# Minibinder mutations at the surface of a Mov34/MPN/PAD-1 family protein

Target, a Mov34/MPN/PAD-1 family protein from Alphaproteobacteria (possibly one domain of it): MTKLLLPNAVRAGIRTYLATRTDRNEHGGLLLGYRKAGAVEIKEATFPNRWDKASPIRFYRSAMGHRTMALREWIVSGGTIGWVGEWHSHPFGSSSPSSIDRNSWRAISNHTGEQMVFLIFGLEDVFVGAQFPRNGALRSLSLAEQSDDANLYQ

Starting minibinder, 66 residues: MTVAEAEAAARRALEFPPGSPERKEGMRQVLAGIHAINQDPDANVSEEEMATVLHLLDVIRRAFLE

The target site combines a helical face (R67, T68, M69, L71, R72, W74, I75) with loop residues (R50, W51, A63, M64, G65). The binder meets it with helix 2, helix 3 and the loop between them. All structures and outcomes here are computed rather than measured, and real binding may differ. Each variant is built on and compared with the incumbent, the best design so far.

## The R50 edge and the W74 patch

R28A with A43S is predicted to bind worse than the starting design. In helix 2, alanine gives up the arginine's marginal contact with target I75. In the loop, S43 keeps the backbone hydrogen bond to target R50 and adds another, so an extra hydrogen bond does not guarantee a better design.

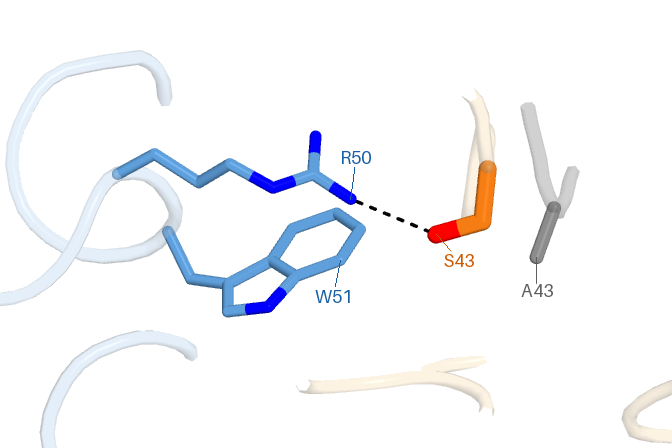
A43S beside target R50 and W51, with the old side chain gray, the new one orange and target residues blue. The close-ups each come from a single predicted structure, whose polar contacts are dashed; the discussion ignores those that don't recur across predictions.

With I60T and F64A, predicted binding is much weaker, and no reliable pose emerges. In helix 3 of the incumbent, I60 rests on target L71 and F64 on target W74 and I75. Shrinking both probably removes too much nonpolar surface.

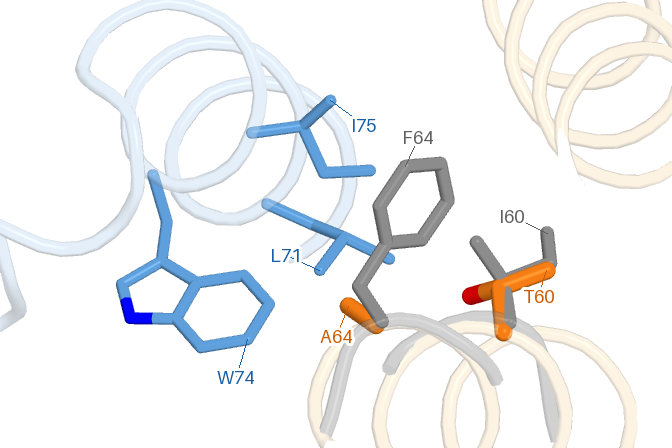
F64A and I60T, laid onto the incumbent's pose, with target L71, W74 and I75.

The pair I34V and A43N is computed to be unfavorable. The shorter V34 in helix 2 only grazes target T68, against which isoleucine packs, while N43 simply preserves the backbone bond to target R50. Reduced packing is a possible cause.

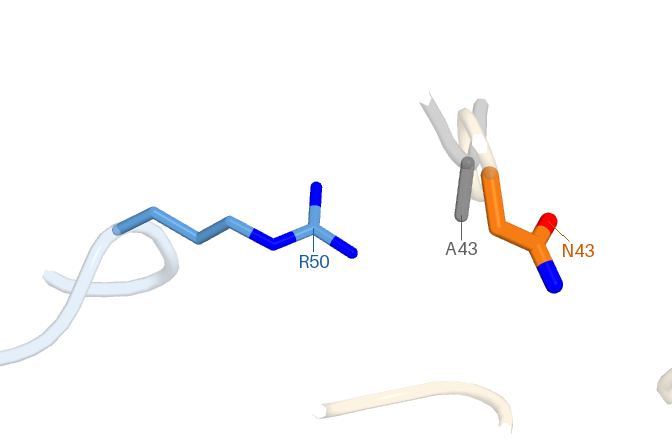
A43N next to target R50.

## Helix 2 and the connecting loop

With L14Q and N38E, the modelled interface improves, and this variant becomes the incumbent. Position 14, in helix 1, has no lasting target contact before or after. E38 retains the asparagine's packing on target M64 and hydrogen bond to T68, and exchanges a bond to the backbone of target M64 for one to that of G65. It adds a salt bridge with target R72 and a bond from its own backbone to W51. The longer, charged side chain plausibly outweighs the loss of binder I34 packing on target T68 and binder M50 on target W51, though its effect is not isolated.

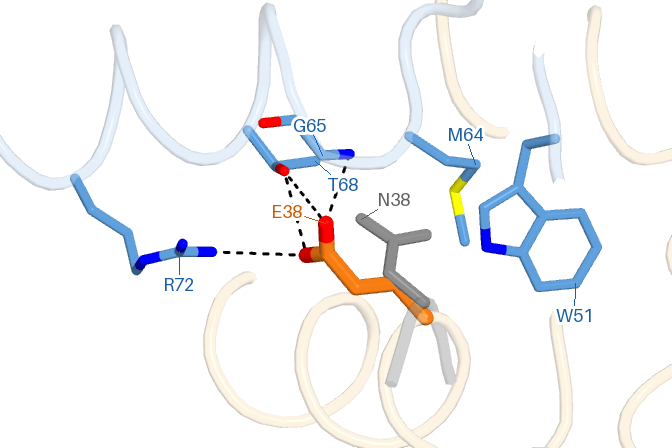
N38E among target W51, M64, G65, T68 and R72.

A43P with F64D is predicted to bind far worse, and the binder cannot be placed with confidence. Aspartate puts a charge where the ring covers target W74 and I75. Proline lacks an amide hydrogen and restricts the loop that bonds to target R50, so either mutation could be responsible.

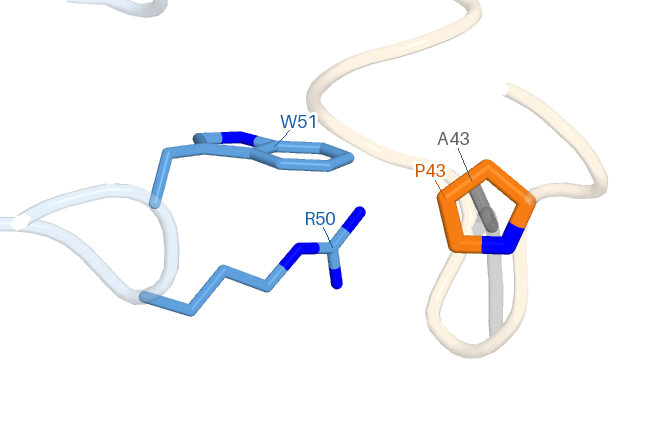
A43P near target R50 and W51.

For A43I with L65R, predicted binding is weaker. I43 keeps the backbone bond to target R50, and R65 packs on target W74 as leucine does. The losses lie elsewhere: binder H35 stops packing on target R72, and E38 loses its bonds to target W51 and R72.

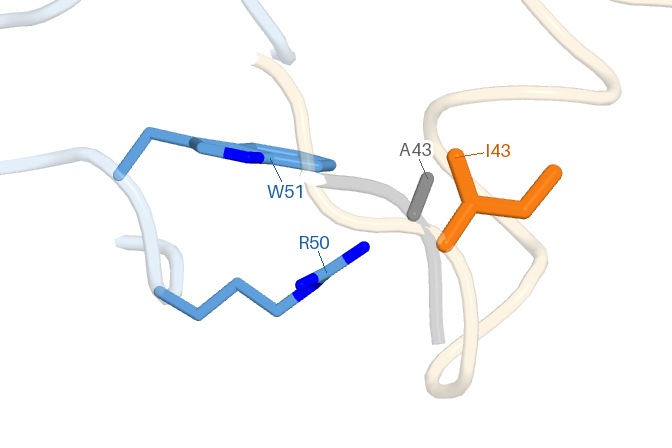
A43I near target R50 and W51.

## Helix 3 and the neighboring polar contacts

The modelled interface deteriorates with I37Y and L57M. M57 covers the same target residues as leucine: R67, T68 and L71. In helix 2, I37 packs on target M64, whereas tyrosine merely brushes R50 and W51, and binder E38 loses its backbone bond to target W51. The ring may fit this position poorly.

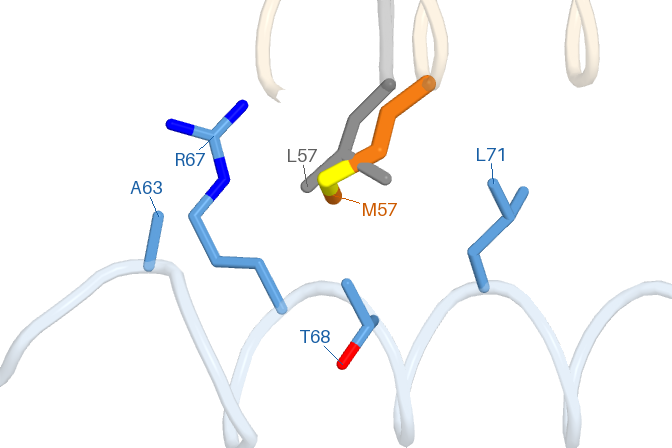
L57M against target A63, R67, T68 and L71.

A43D with F64V is computed to be strongly unfavorable. D43 keeps the backbone bond to target R50, and V64 still reaches target W74 and I75, presumably covering less of them. Binder R61 leaves target W74, and E38 loses its bonds to target W51 and R72. New packing on target W51 and a salt bridge from binder D58 to target R67 do not compensate.

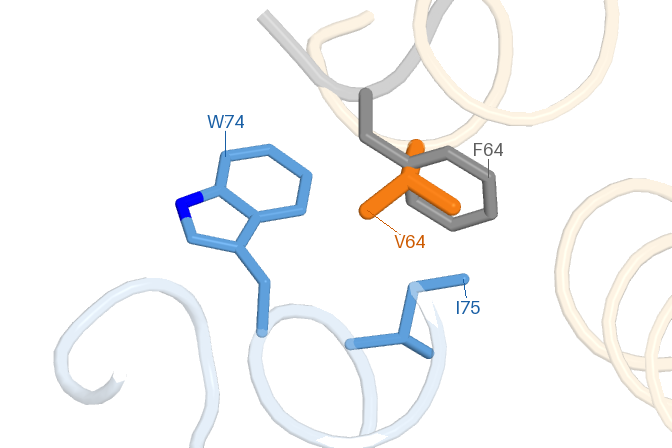
F64V against target W74 and I75.

Combining E38Q with F64I gives weaker predicted binding. Neutral Q38 packs on target W51, M64 and T68 and still bonds to T68, but loses the bonds to W51, G65 and R72. I64 stays on target W74 and I75. Removal of the charge, the ring or both may explain the result.

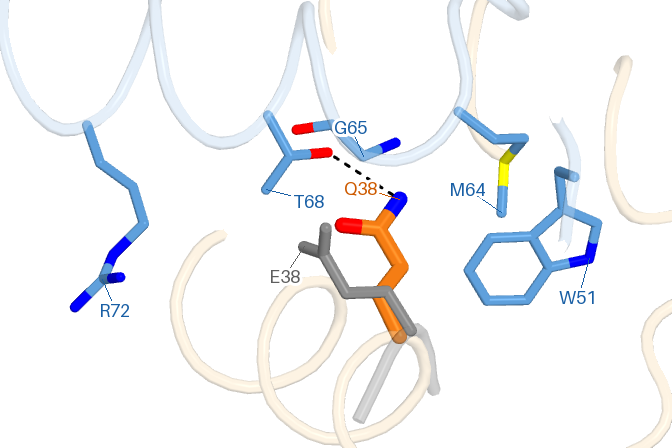
E38Q among target W51, M64, G65, T68 and R72.

With E38W, L54V and F64L, the modelled interface deteriorates sharply. W38 lies on target M64 and G65 without any of the glutamate's polar bonds, and V54 has only a tenuous hold on target A63. L64 still meets target W74 and I75, but binder L57 leaves target L71 and R61 leaves W74, suggesting that helix 3 is less well seated.

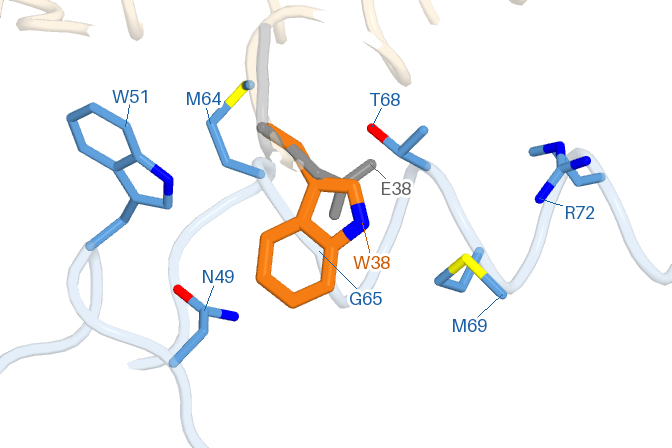
E38W with target N49, W51, M64, G65, T68, M69 and R72.

M50K with F64Y is predicted to bind better and becomes the incumbent. Binder K50 packs on target W51 as well as M64, the methionine's partner; lysine's long carbon chain can lie along a ring while its charge stays exposed. Y64 preserves aromatic packing on target W74 and I75. The salt bridge from binder E38 to target R72 disappears, so it seems dispensable.

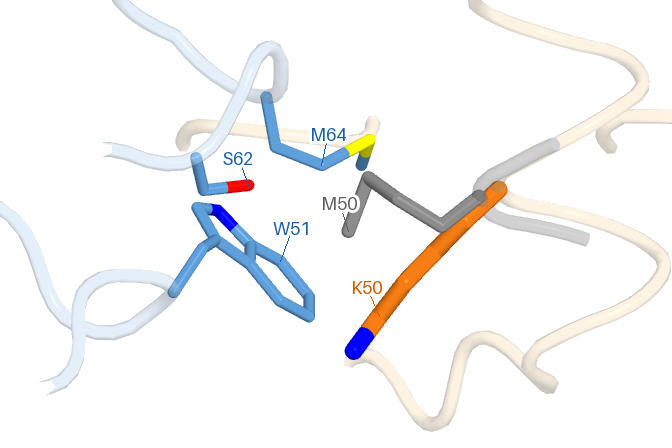
M50K beside target W51, S62 and M64.

A43R with L57Y leaves predicted binding about the same, and the incumbent stays. R43 maintains the backbone bond to target R50. Y57 keeps the leucine's partners and adds hydrogen bonds to target T68 and the G65 backbone. Binder L31 and H35 gain packing on target T68, but E38 loses it and I60 leaves target L71, so gains and losses may cancel.

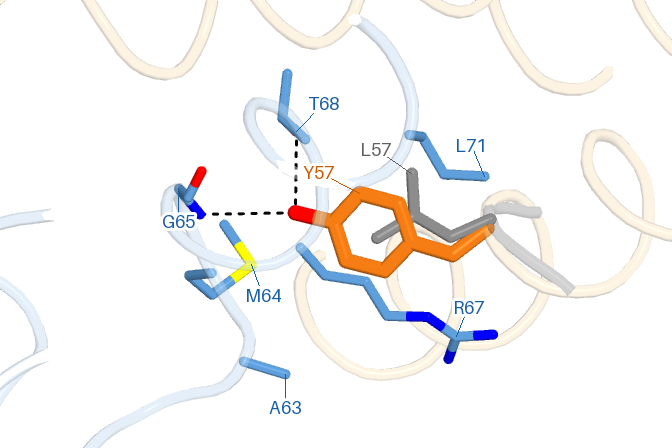
L57Y with target A63, M64, G65, R67, T68 and L71.

## Around target M64, G65 and T68

E38R with D40H is computed to be highly unfavorable and yields no trustworthy pose. Both mutations remove an acid near target arginines. Binder D40 only grazes target R50 in the incumbent, whereas E38 bonds to target G65 and T68, making the charge reversal at 38 the likelier cause.

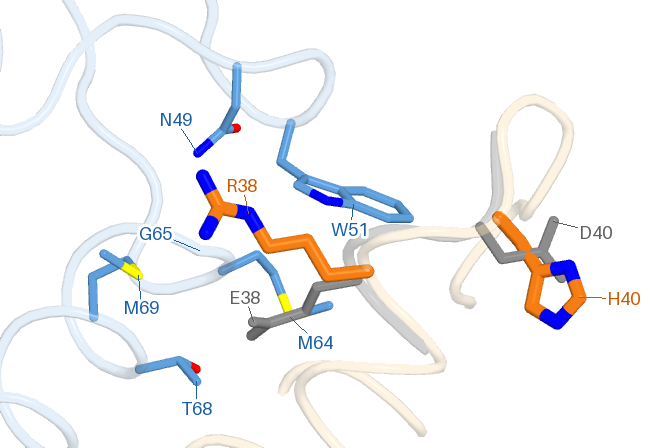
E38R and D40H, laid onto the incumbent's pose, with target N49, W51, M64, G65, T68 and M69.

For L31S with V53Y, predicted binding is far weaker. Serine gives up the leucine's packing on target L71 and scarcely reaches R72. Y53 stays on target M64 and adds hydrogen bonds to T68 and the G65 backbone, while binder E38 shifts off target M64 and K50 off W51. Lost nonpolar contact, crowding by the ring or both probably outweigh the new bonds.

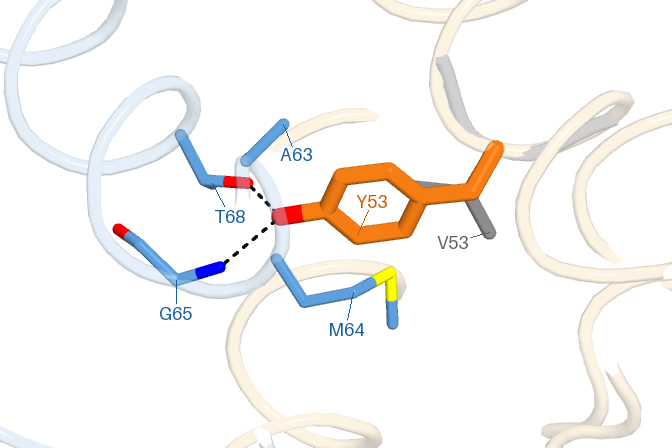
V53Y with target A63, M64, G65 and T68.

## The loop and the helix ends

With A43D, R62D and Y64F, the modelled interface improves, giving a new incumbent. D43 keeps the backbone bond to target R50, position 62 stays clear of the target, and the restored F64 packs on target W74 and I75. Binder E38 moves its packing from target M64 to W51, which binder V45 leaves. The contacts do not explain the gain, although added negative charge may suit this arginine-rich site. A43D's presence here points to valine as the problem in the earlier A43D and F64V pair.

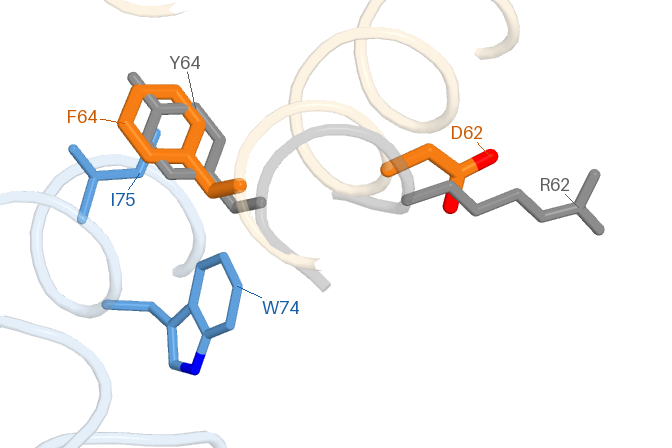
Y64F and R62D, with target W74 and I75.

I37W, E38Y and L57F together are predicted to bind much worse, with no dependable pose. Rings replace the isoleucine near target R50, the glutamate bonded to target G65 and T68, and the leucine on target R67, T68 and L71. Since position 57 accommodates tyrosine, bulk at 37 and 38 is the more likely difficulty.

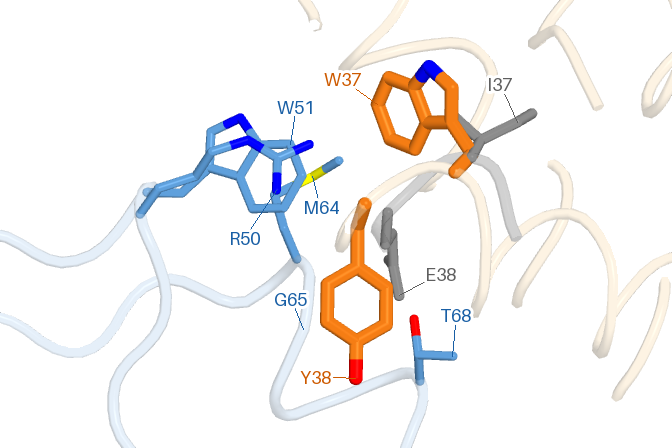
E38Y and I37W with target R50, W51, M64, G65 and T68.

The combination of Q14L, E38P and D62R is computed to be very unfavorable, and its pose is uncertain. Positions 14 and 62, neither in steady contact with the target, return to their starting residues. Proline is the main suspect, as it cannot make the glutamate's side-chain bonds and may distort helix 2.

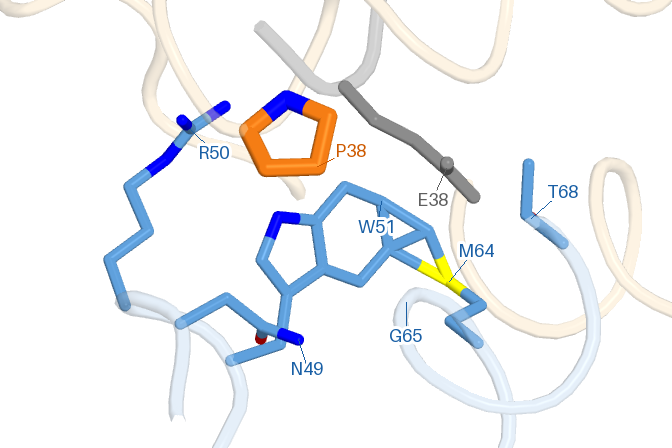
E38P with target N49, R50, W51, M64, G65 and T68.

D40N with P41E leaves the modelled interface essentially unchanged and is not carried forward. In the loop, N40 makes the same backbone bond to target R50 as aspartate, and E41, like proline, hardly contacts it. Main-chain bonding may explain this tolerance.

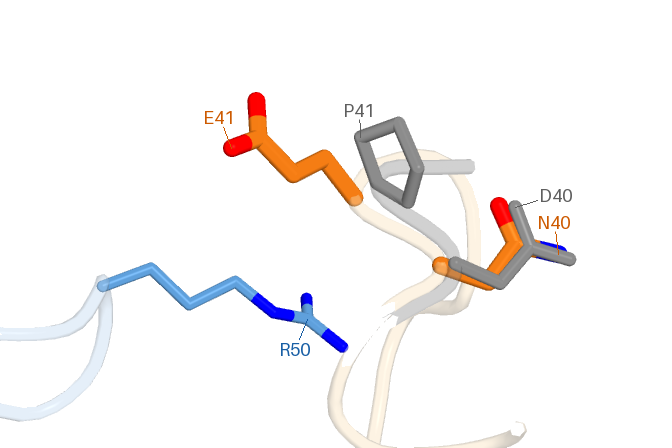
D40N and P41E beside target R50.

## What the target wants

The best design carries L14Q, N38E, A43D, M50K and R62D. It has a confidently modelled interface and is predicted to bind far better than the start.

Final sequence: MTVAEAEAAARRAQEFPPGSPERKEGMRQVLAGIHAIEQDPDDNVSEEEKATVLHLLDVIRDAFLE

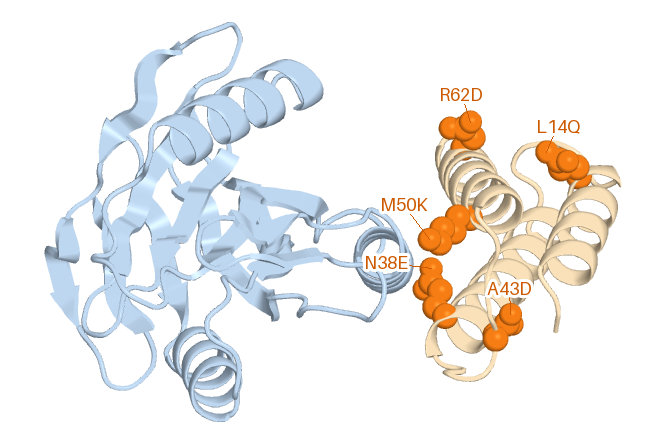
The final complex, with the target pale blue, the binder pale orange and side chains that differ from the start as orange spheres.

The predictions favor nonpolar coverage of the target's helical face. Binder L31, L57 and I60 cover target L71, with R61 and L65 on target W74 and an aromatic residue, phenylalanine or tyrosine, at binder position 64 against target W74 and I75. Binder K50, V53 and L54 pack around target M64, with K50 also reaching W51.

For polar contacts, they favor glutamate at binder position 38, bonded to target T68 and the G65 backbone. Binder H35 bonds to target R72, and D58 pairs with target R67. Binder positions 40 and 43 hold target R50 through their backbones, a contact that survives varied side chains.

The predictions argue against non-aromatic residues at binder position 64, rings at 37, bulky, basic or proline replacements at 38, and trading nonpolar packing for extra hydrogen bonds. Because every variant combines mutations, these individual preferences remain inferences.